The starting design was a helical, 76-residue minibinder that laid its second and third helices across strands and loops of a PaaI family thioesterase.

Target: MADDALRARLRRRLDDSPFWTFLGMELVEVAEGFARVRLTLRPELRNSFGIMHGGALGALVDSAGGLAVLSTGVDGPIPTVEYSLNFLAPVDAGAVTAEGRLLRRGRRIAVSEVTVTDEAGRLIAKGLVTNLIAEEPR

Starting binder: GREEMEEKFEAAMDALIDIVQNSDLSDEELEDIYYDIADDFAEDLMEDDDVDDSDLIRMIIQLKQAFREALEERNR

Backbone model:
Amino acid sequence: MADDALRARLRRRLDDSPFWTFLGMELVEVAEGFARVRLTLRPELRNSFGIMHGGALGALVDSAGGLAVLSTGVDGPIPTVEYSLNFLAPVDAGAVTAEGRLLRRGRRIAVSEVTVTDEAGRLIAKGLVTNLIAEEPR
Amino acid sequence: GREEMEEKFEAAMDALIDIVQNSDLSDEELEDIYYDIADDFAEDLMEDDDVDDSDLIRMIIQLKQAFREALEERNR
């Protein structure tokens, strides 16, 4: 199946990423222009106030946005040009899920929206990710 | 090369600032135009094998910073 092959390819690309592995991110689902990623809070991801570090949420947002681009068949490097996000609620336990959705796909610039929710469905963060598509897709 | 890249960057910057300053478009419409200009700029530069991706990313960021500044000035 094309989706199964895409998921397997993206999984291998992510498994070779030390930062992805270090944070403990999990690819839950991928489809055309969409990715769902989970991150479970661990003591190492807490800030000095005991809630999930904003940097961990930033990495989650960046990853989900980039995966939404890669899910369209882009196979080469997609360096992040910028991302922005708003932190809307703290995370003091459990897991959060980021859903990245492609908003704009030019030949060279892609923009994704990312929504992060906790296990109860509460909105934790919202962001935008801009990627450069450094090589033409196949 | 570098001189051609800088000329294309200046042209994209001038077009962007002119549209923001002189149009009656909404902020949302102007943002769409920014992405069209940035995408065309990136496409033009990537046709040149000598262009470094890091330089291109820096220039895209500079275009967006200029866009945001011009938009803030317009909306003041």

The structures and binding effects described here, however plausible, were computed rather than measured.

On binder helix 2, Tyr35 rested against the target's Arg104 and Val111, Asp39 hydrogen-bonded to the backbone of Arg107, Arg108 and Ile109, Glu43 paired with Arg107 and Arg108, and Met46 lay against Arg108, Leu132 and Ala134. Helix 3 gathered Ile57, Ile60 and Ile61 around the target's Val81. Throughout, residues numbered 79 or higher are the target's, and the rest are the binder's.

## Round 1

In this model, changing isoleucine 60 to phenylalanine appeared to weaken binding relative to the parent sequence, the best design so far. Ile60 had nestled against Val81 and Ile109, and the variant found no reliable placement, perhaps because the ring was too bulky.

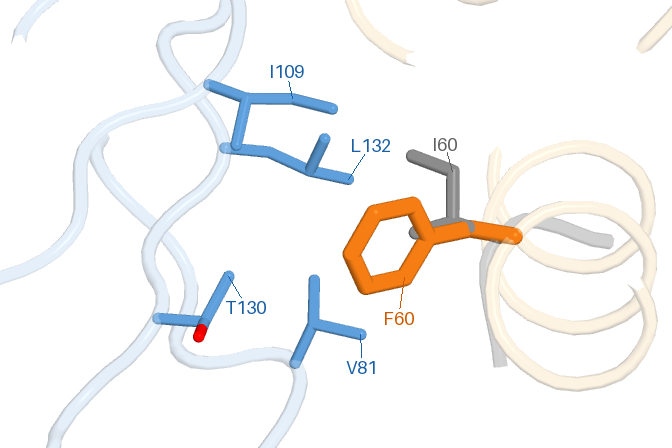
Isoleucine 60 to phenylalanine, with the old side chain gray, the new one orange, and target residues including Val81 and Ile109 blue. Throughout, dashed lines are the polar contacts of just the one model drawn; only those that persist from model to model count as bonds in the text.

## Round 2

If tested, aspartate 39 to proline, alanine 42 to glutamate and isoleucine 57 to phenylalanine were expected to come out far behind the parent sequence. No convincing complex emerged. Proline cannot reproduce Asp39's hydrogen bonds and tends to disrupt helices, though the other replacements may have contributed.

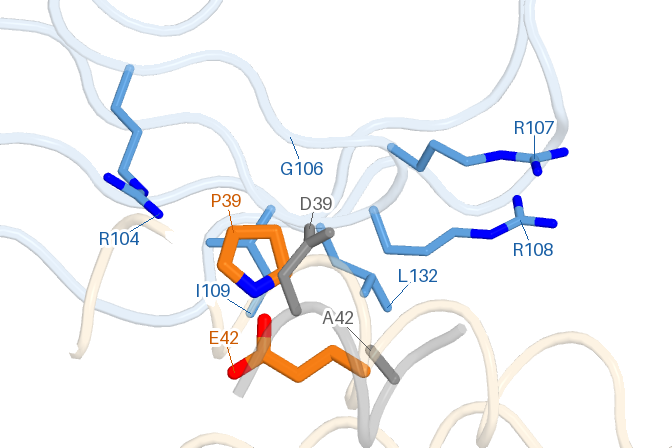
Aspartate 39 to proline and alanine 42 to glutamate, overlaid on the parent's pose near target Arg107, Arg108 and Ile109.

## Round 3

So, glutamate 43 to aspartate, isoleucine 60 to alanine and isoleucine 61 to leucine versus the parent sequence: predicted binding was weaker. Asp43 kept both salt bridges, but little Ala60 no longer reached Ile109, and Leu61 exchanged Val81 for Glu82. Thinner hydrophobic packing was a likely cause.

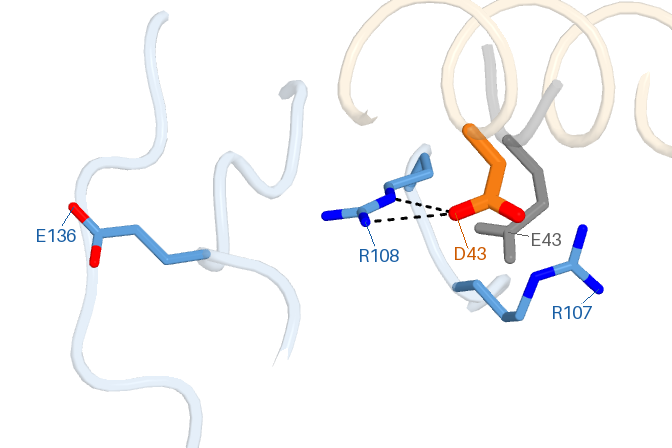
Glutamate 43 to aspartate beside target Arg107 and Arg108.

## Round 4

Tyrosine 35 to glutamine, aspartate 39 to lysine and aspartate 53 to methionine on the binder: predicted binding fell sharply. The variant could not be placed with confidence. Lysine presumably suited the arginine-bearing loop poorly, being positive and unable to accept its backbone hydrogen bonds.

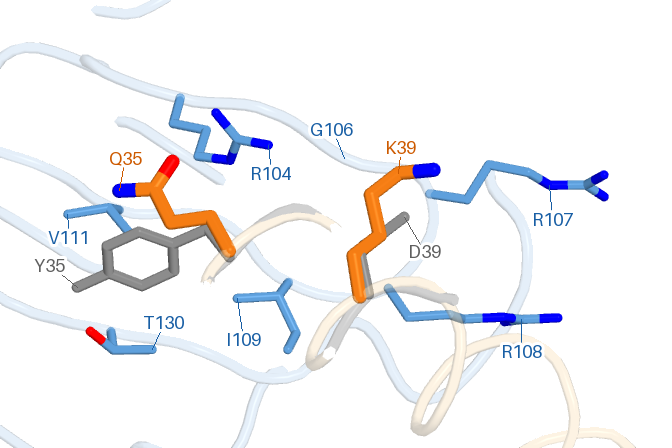
Aspartate 39 to lysine and tyrosine 35 to glutamine, overlaid on the parent's pose near target Arg104, Arg107 and Arg108.

## Round 5

In the model, glutamate 43 to aspartate with isoleucine 60 to tyrosine left the binder worse at binding. The salt bridges survived and Tyr60 still touched Val81 and Ile109, but Ile57 lost Pro79 and Ile61 lost Val81, as though the ring had nudged helix 3 away.

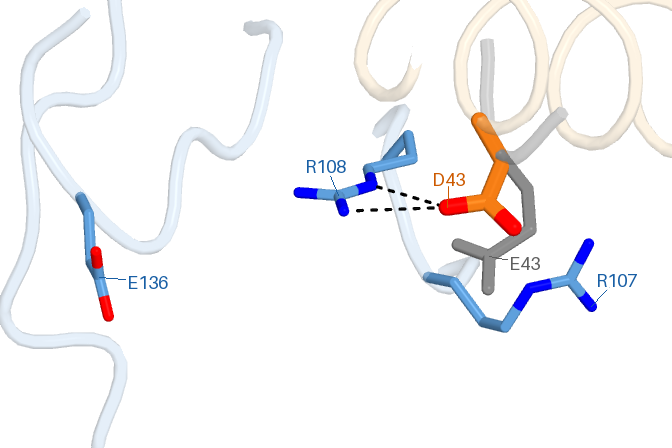
Glutamate 43 to aspartate with target Arg107, Arg108 and Glu136.

## Round 6

In a test, aspartate 18 to alanine with aspartate 53 to asparagine was expected to finish level with the parent sequence, which was retained. Before and after, position 18 had no lasting target contact and position 53 only grazed Leu132 and Ala134, so neither charge seemed important.

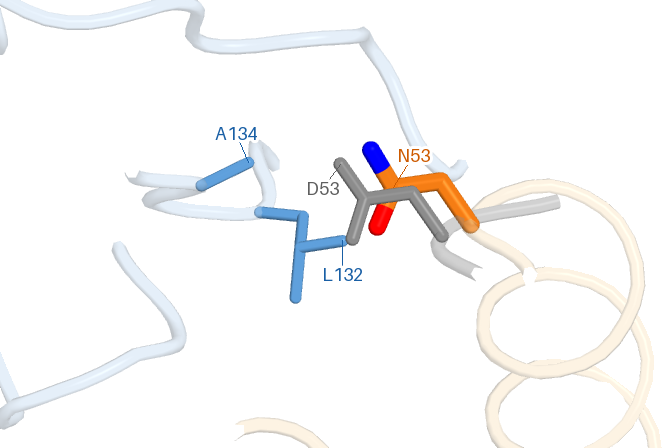
Aspartate 53 to asparagine near target Leu132 and Ala134.

## Round 7

Isoleucine 60 to valine versus the parent sequence: the variant was predicted to bind more weakly. One carbon shorter, valine kept Val81 but lost Ile109, while Ile57 slipped off Val81. With phenylalanine also disfavored, this site seemed to require a close fit.

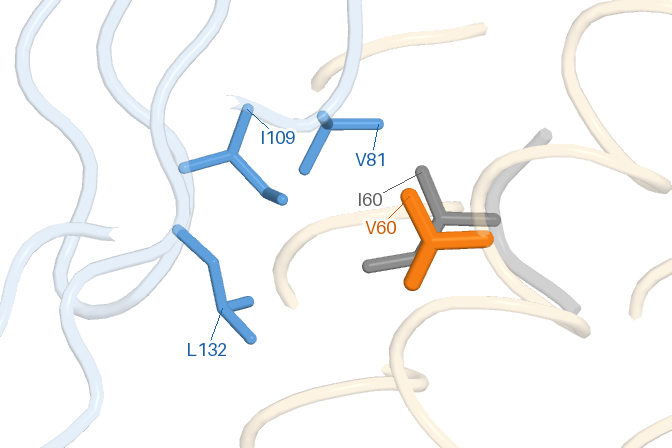
Isoleucine 60 to valine among target Val81, Ile109 and Leu132.

## Round 8

Aspartate 36 to proline and isoleucine 61 to methionine: computed binding went down. Met61 still met Val81, but position 36 lost its faint touch on Arg104, Met46 left Leu132 and Ile57 left Val81. Proline within helix 2 may have distorted the binding face.

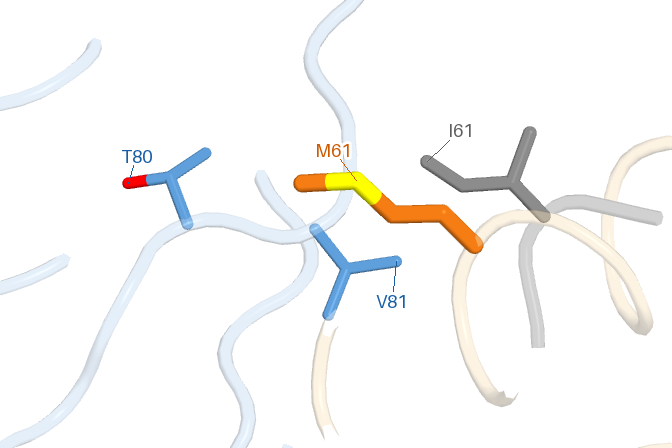
Isoleucine 61 to methionine beside target Thr80 and Val81.

## Round 9

As modelled, aspartate 32 to tyrosine, methionine 46 to alanine and isoleucine 57 to valine made a far poorer binder, with no dependable pose. Shortening Met46 and Ile57 probably stripped packing from both helices, around the target's Leu132 and Pro79 respectively.

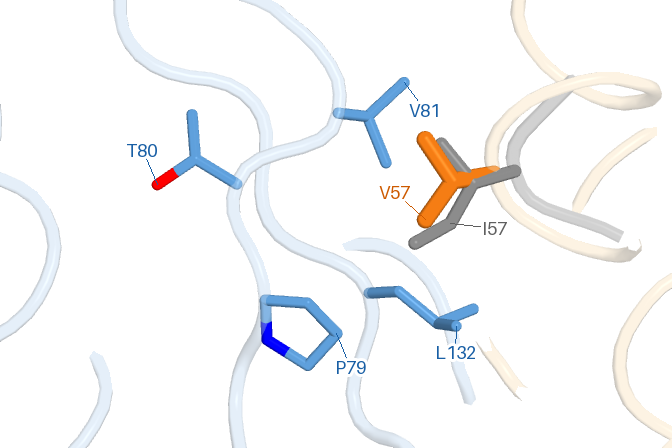
Isoleucine 57 to valine near target Pro79 and Val81.

## Round 10

If tested, tyrosine 35 to histidine, alanine 38 to leucine and methionine 46 to glutamate were expected to trail the parent sequence badly. The binder's placement was uncertain. Glutamate may have brought charge against hydrophobic Leu132, and leucine may have crowded Ile109, which Ala38 had only brushed.

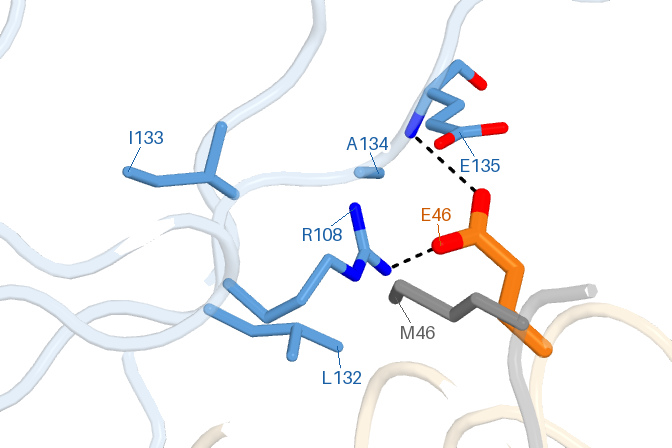
Methionine 46 to glutamate near target Arg108, Leu132 and Ala134.

## Round 11

So, aspartate 32 to glycine, glutamate 43 to aspartate and aspartate 49 to proline versus the parent sequence: predicted binding was tighter, and all three were carried forward. The essentially unchanged contacts did not explain why. Shorter Asp43 might have held Arg107 and Arg108 at less cost in flexibility, or Pro49 might have stiffened the binder's loop. Asp43's earlier losses had both included a replacement of Ile60.

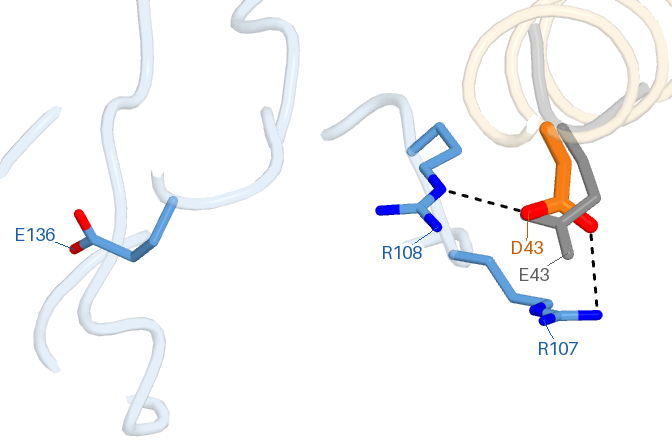
Glutamate 43 to aspartate alongside target Arg107 and Arg108.

## Round 12

Isoleucine 61 to leucine on the binder: predicted binding rose, and this became the parent sequence. Leucine kept Val81 and added packing against Glu82. Branching one carbon farther from the backbone apparently let it cover more of the target strand.

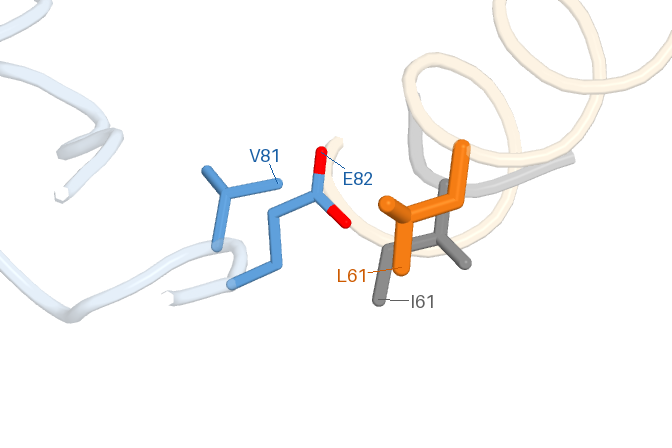
Isoleucine 61 to leucine beside target Val81 and Glu82.

## Round 13

In this model, aspartate 43 to tyrosine, methionine 46 to valine and leucine 61 to histidine appeared to leave binding far worse. Tyr43 touched both arginines without salt bridges, Val46 lost Leu132, and His61 lost Glu82. New hydrogen bonds, including one from His61 to Val81's backbone, evidently did not compensate.

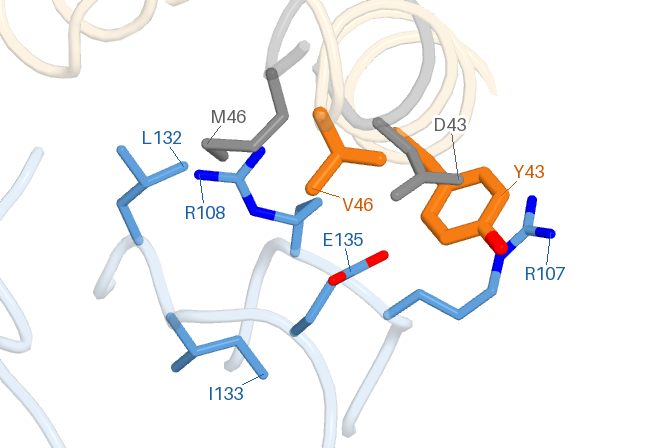
Methionine 46 to valine and aspartate 43 to tyrosine near target Arg107, Arg108 and Leu132.

## Round 14

Put to a test, tyrosine 35 to histidine, aspartate 43 to glutamate and leucine 61 to isoleucine were expected to land far behind the parent sequence. His35 kept Arg104 but lost Ile109 and Val111, Glu43 paired only with Arg107, and Ile61 gave up Glu82. Each loss could have contributed.

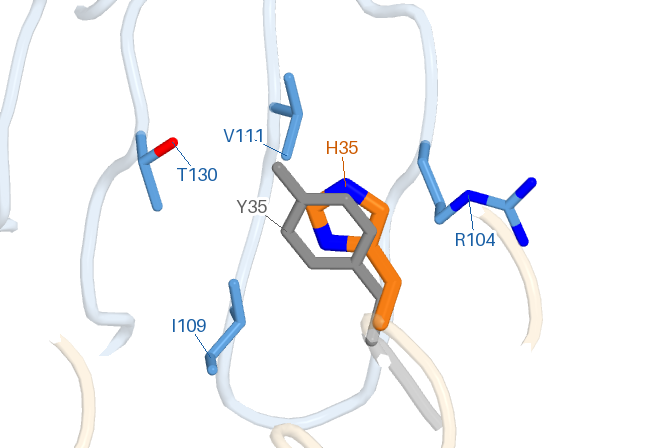
Tyrosine 35 to histidine among target Arg104, Ile109 and Val111.

## Round 15

Tyrosine 35 to glutamine, aspartate 39 to alanine and aspartate 40 to proline versus the parent sequence: modelled binding was much weaker. No trustworthy pose remained, plausibly because the aromatic packing, Asp39's hydrogen bonds and both aspartates' salt bridges to Arg107 were removed together.

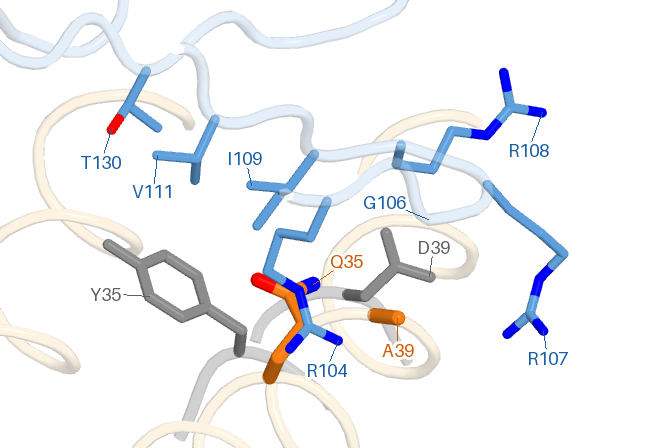
Aspartate 39 to alanine and tyrosine 35 to glutamine, overlaid on the parent's pose near target Arg104, Arg107 and Ile109.

## Round 16

Glutamate 47 to serine and aspartate 52 to glutamate: predicted binding went up, and both were kept. Contacts offered no explanation, since position 47 still only skimmed Arg138 and position 52 had no steady partner. Both lay in the binder's loop, so the effect may have been indirect.

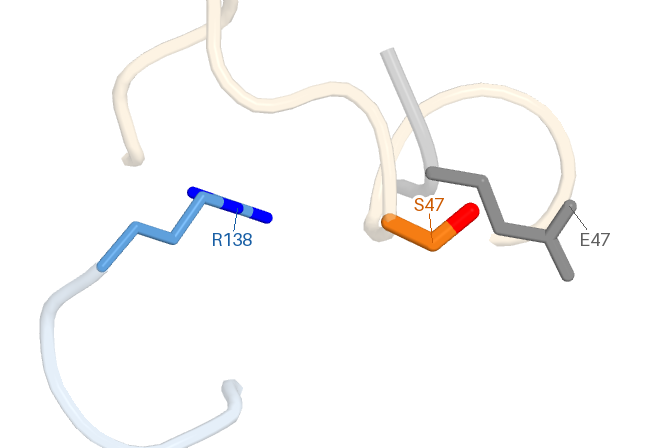
Glutamate 47 to serine near target Arg138.

## Round 17

In the model, glutamine 21 to leucine, aspartate 48 to methionine and leucine 56 to threonine appeared to weaken binding. Only position 56 steadily touched the target. Threonine still met Leu132 but, being smaller and more polar, probably covered it less well. Met46 also lost contact with Glu135.

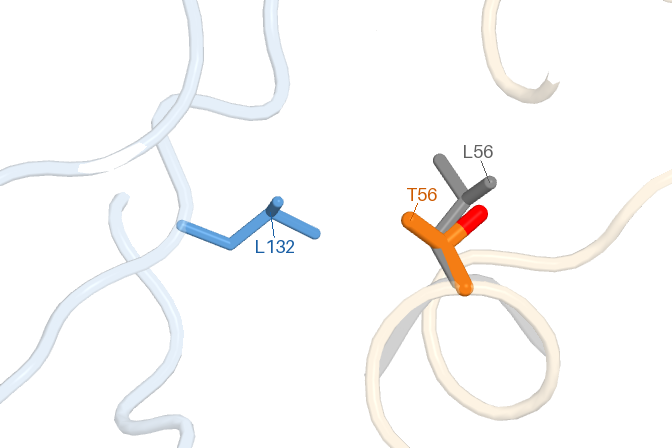
Leucine 56 to threonine beside target Leu132.

## Round 18

If tested, aspartate 43 to lysine was expected to come out far behind the parent sequence. Both salt bridges vanished, and a positive charge now sat close to Arg107. Made alone, this replacement was the clearest evidence that the position favored an acid.

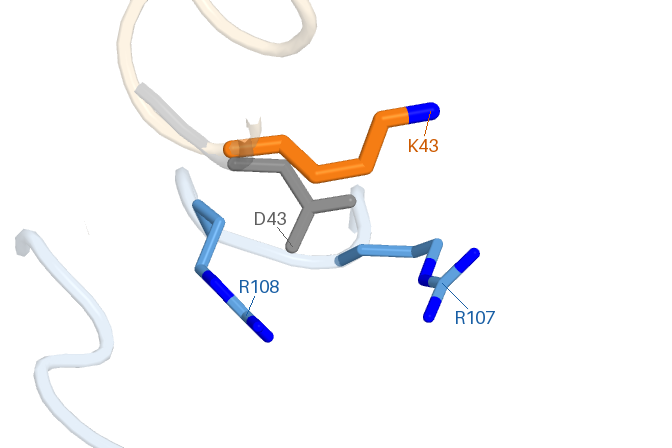
Aspartate 43 to lysine beside target Arg107 and Arg108.

## What the target favored

The best design came from round 16 and was predicted to bind far better than the start, with a confidently modelled interface. It carried Gly32, Asp43, Ser47, Pro49, Glu52 and Leu61.

Final binder: GREEMEEKFEAAMDALIDIVQNSDLSDEELEGIYYDIADDFADDLMSDPDVEDSDLIRMILQLKQAFREALEERNR

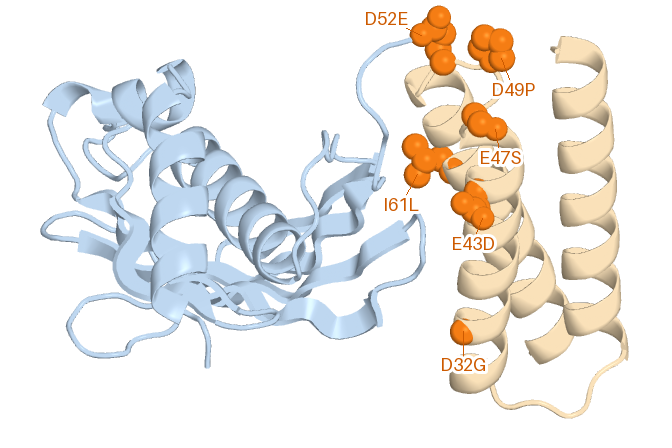
The final complex, with the target pale blue, the binder pale orange and side chains that differ from the start as orange spheres.

On binder helix 2, the predictions favored acids facing the target's arginines: Asp43 bridging Arg107 and Arg108, Asp39 holding that loop's backbone, and Asp36 pairing with Arg104. Flanking them were aromatic Tyr35 over Ile109 and Val111 and long, nonpolar Met46 over Leu132. Of these positions, only 43 was varied alone.

On helix 3, they favored well-fitted aliphatic side chains, most clearly isoleucine at 60 against Ile109 and leucine at 61 across Val81 and Glu82. Leu56 and Ile57 extended that patch over Leu132 and Pro79, and Lys64 paired with Glu82.

The predictions argued against positive charge facing the arginine loop and against larger or smaller residues at 60. Less directly, they disfavored prolines within helix 2 and shorter or more polar replacements for the hydrophobic contacts.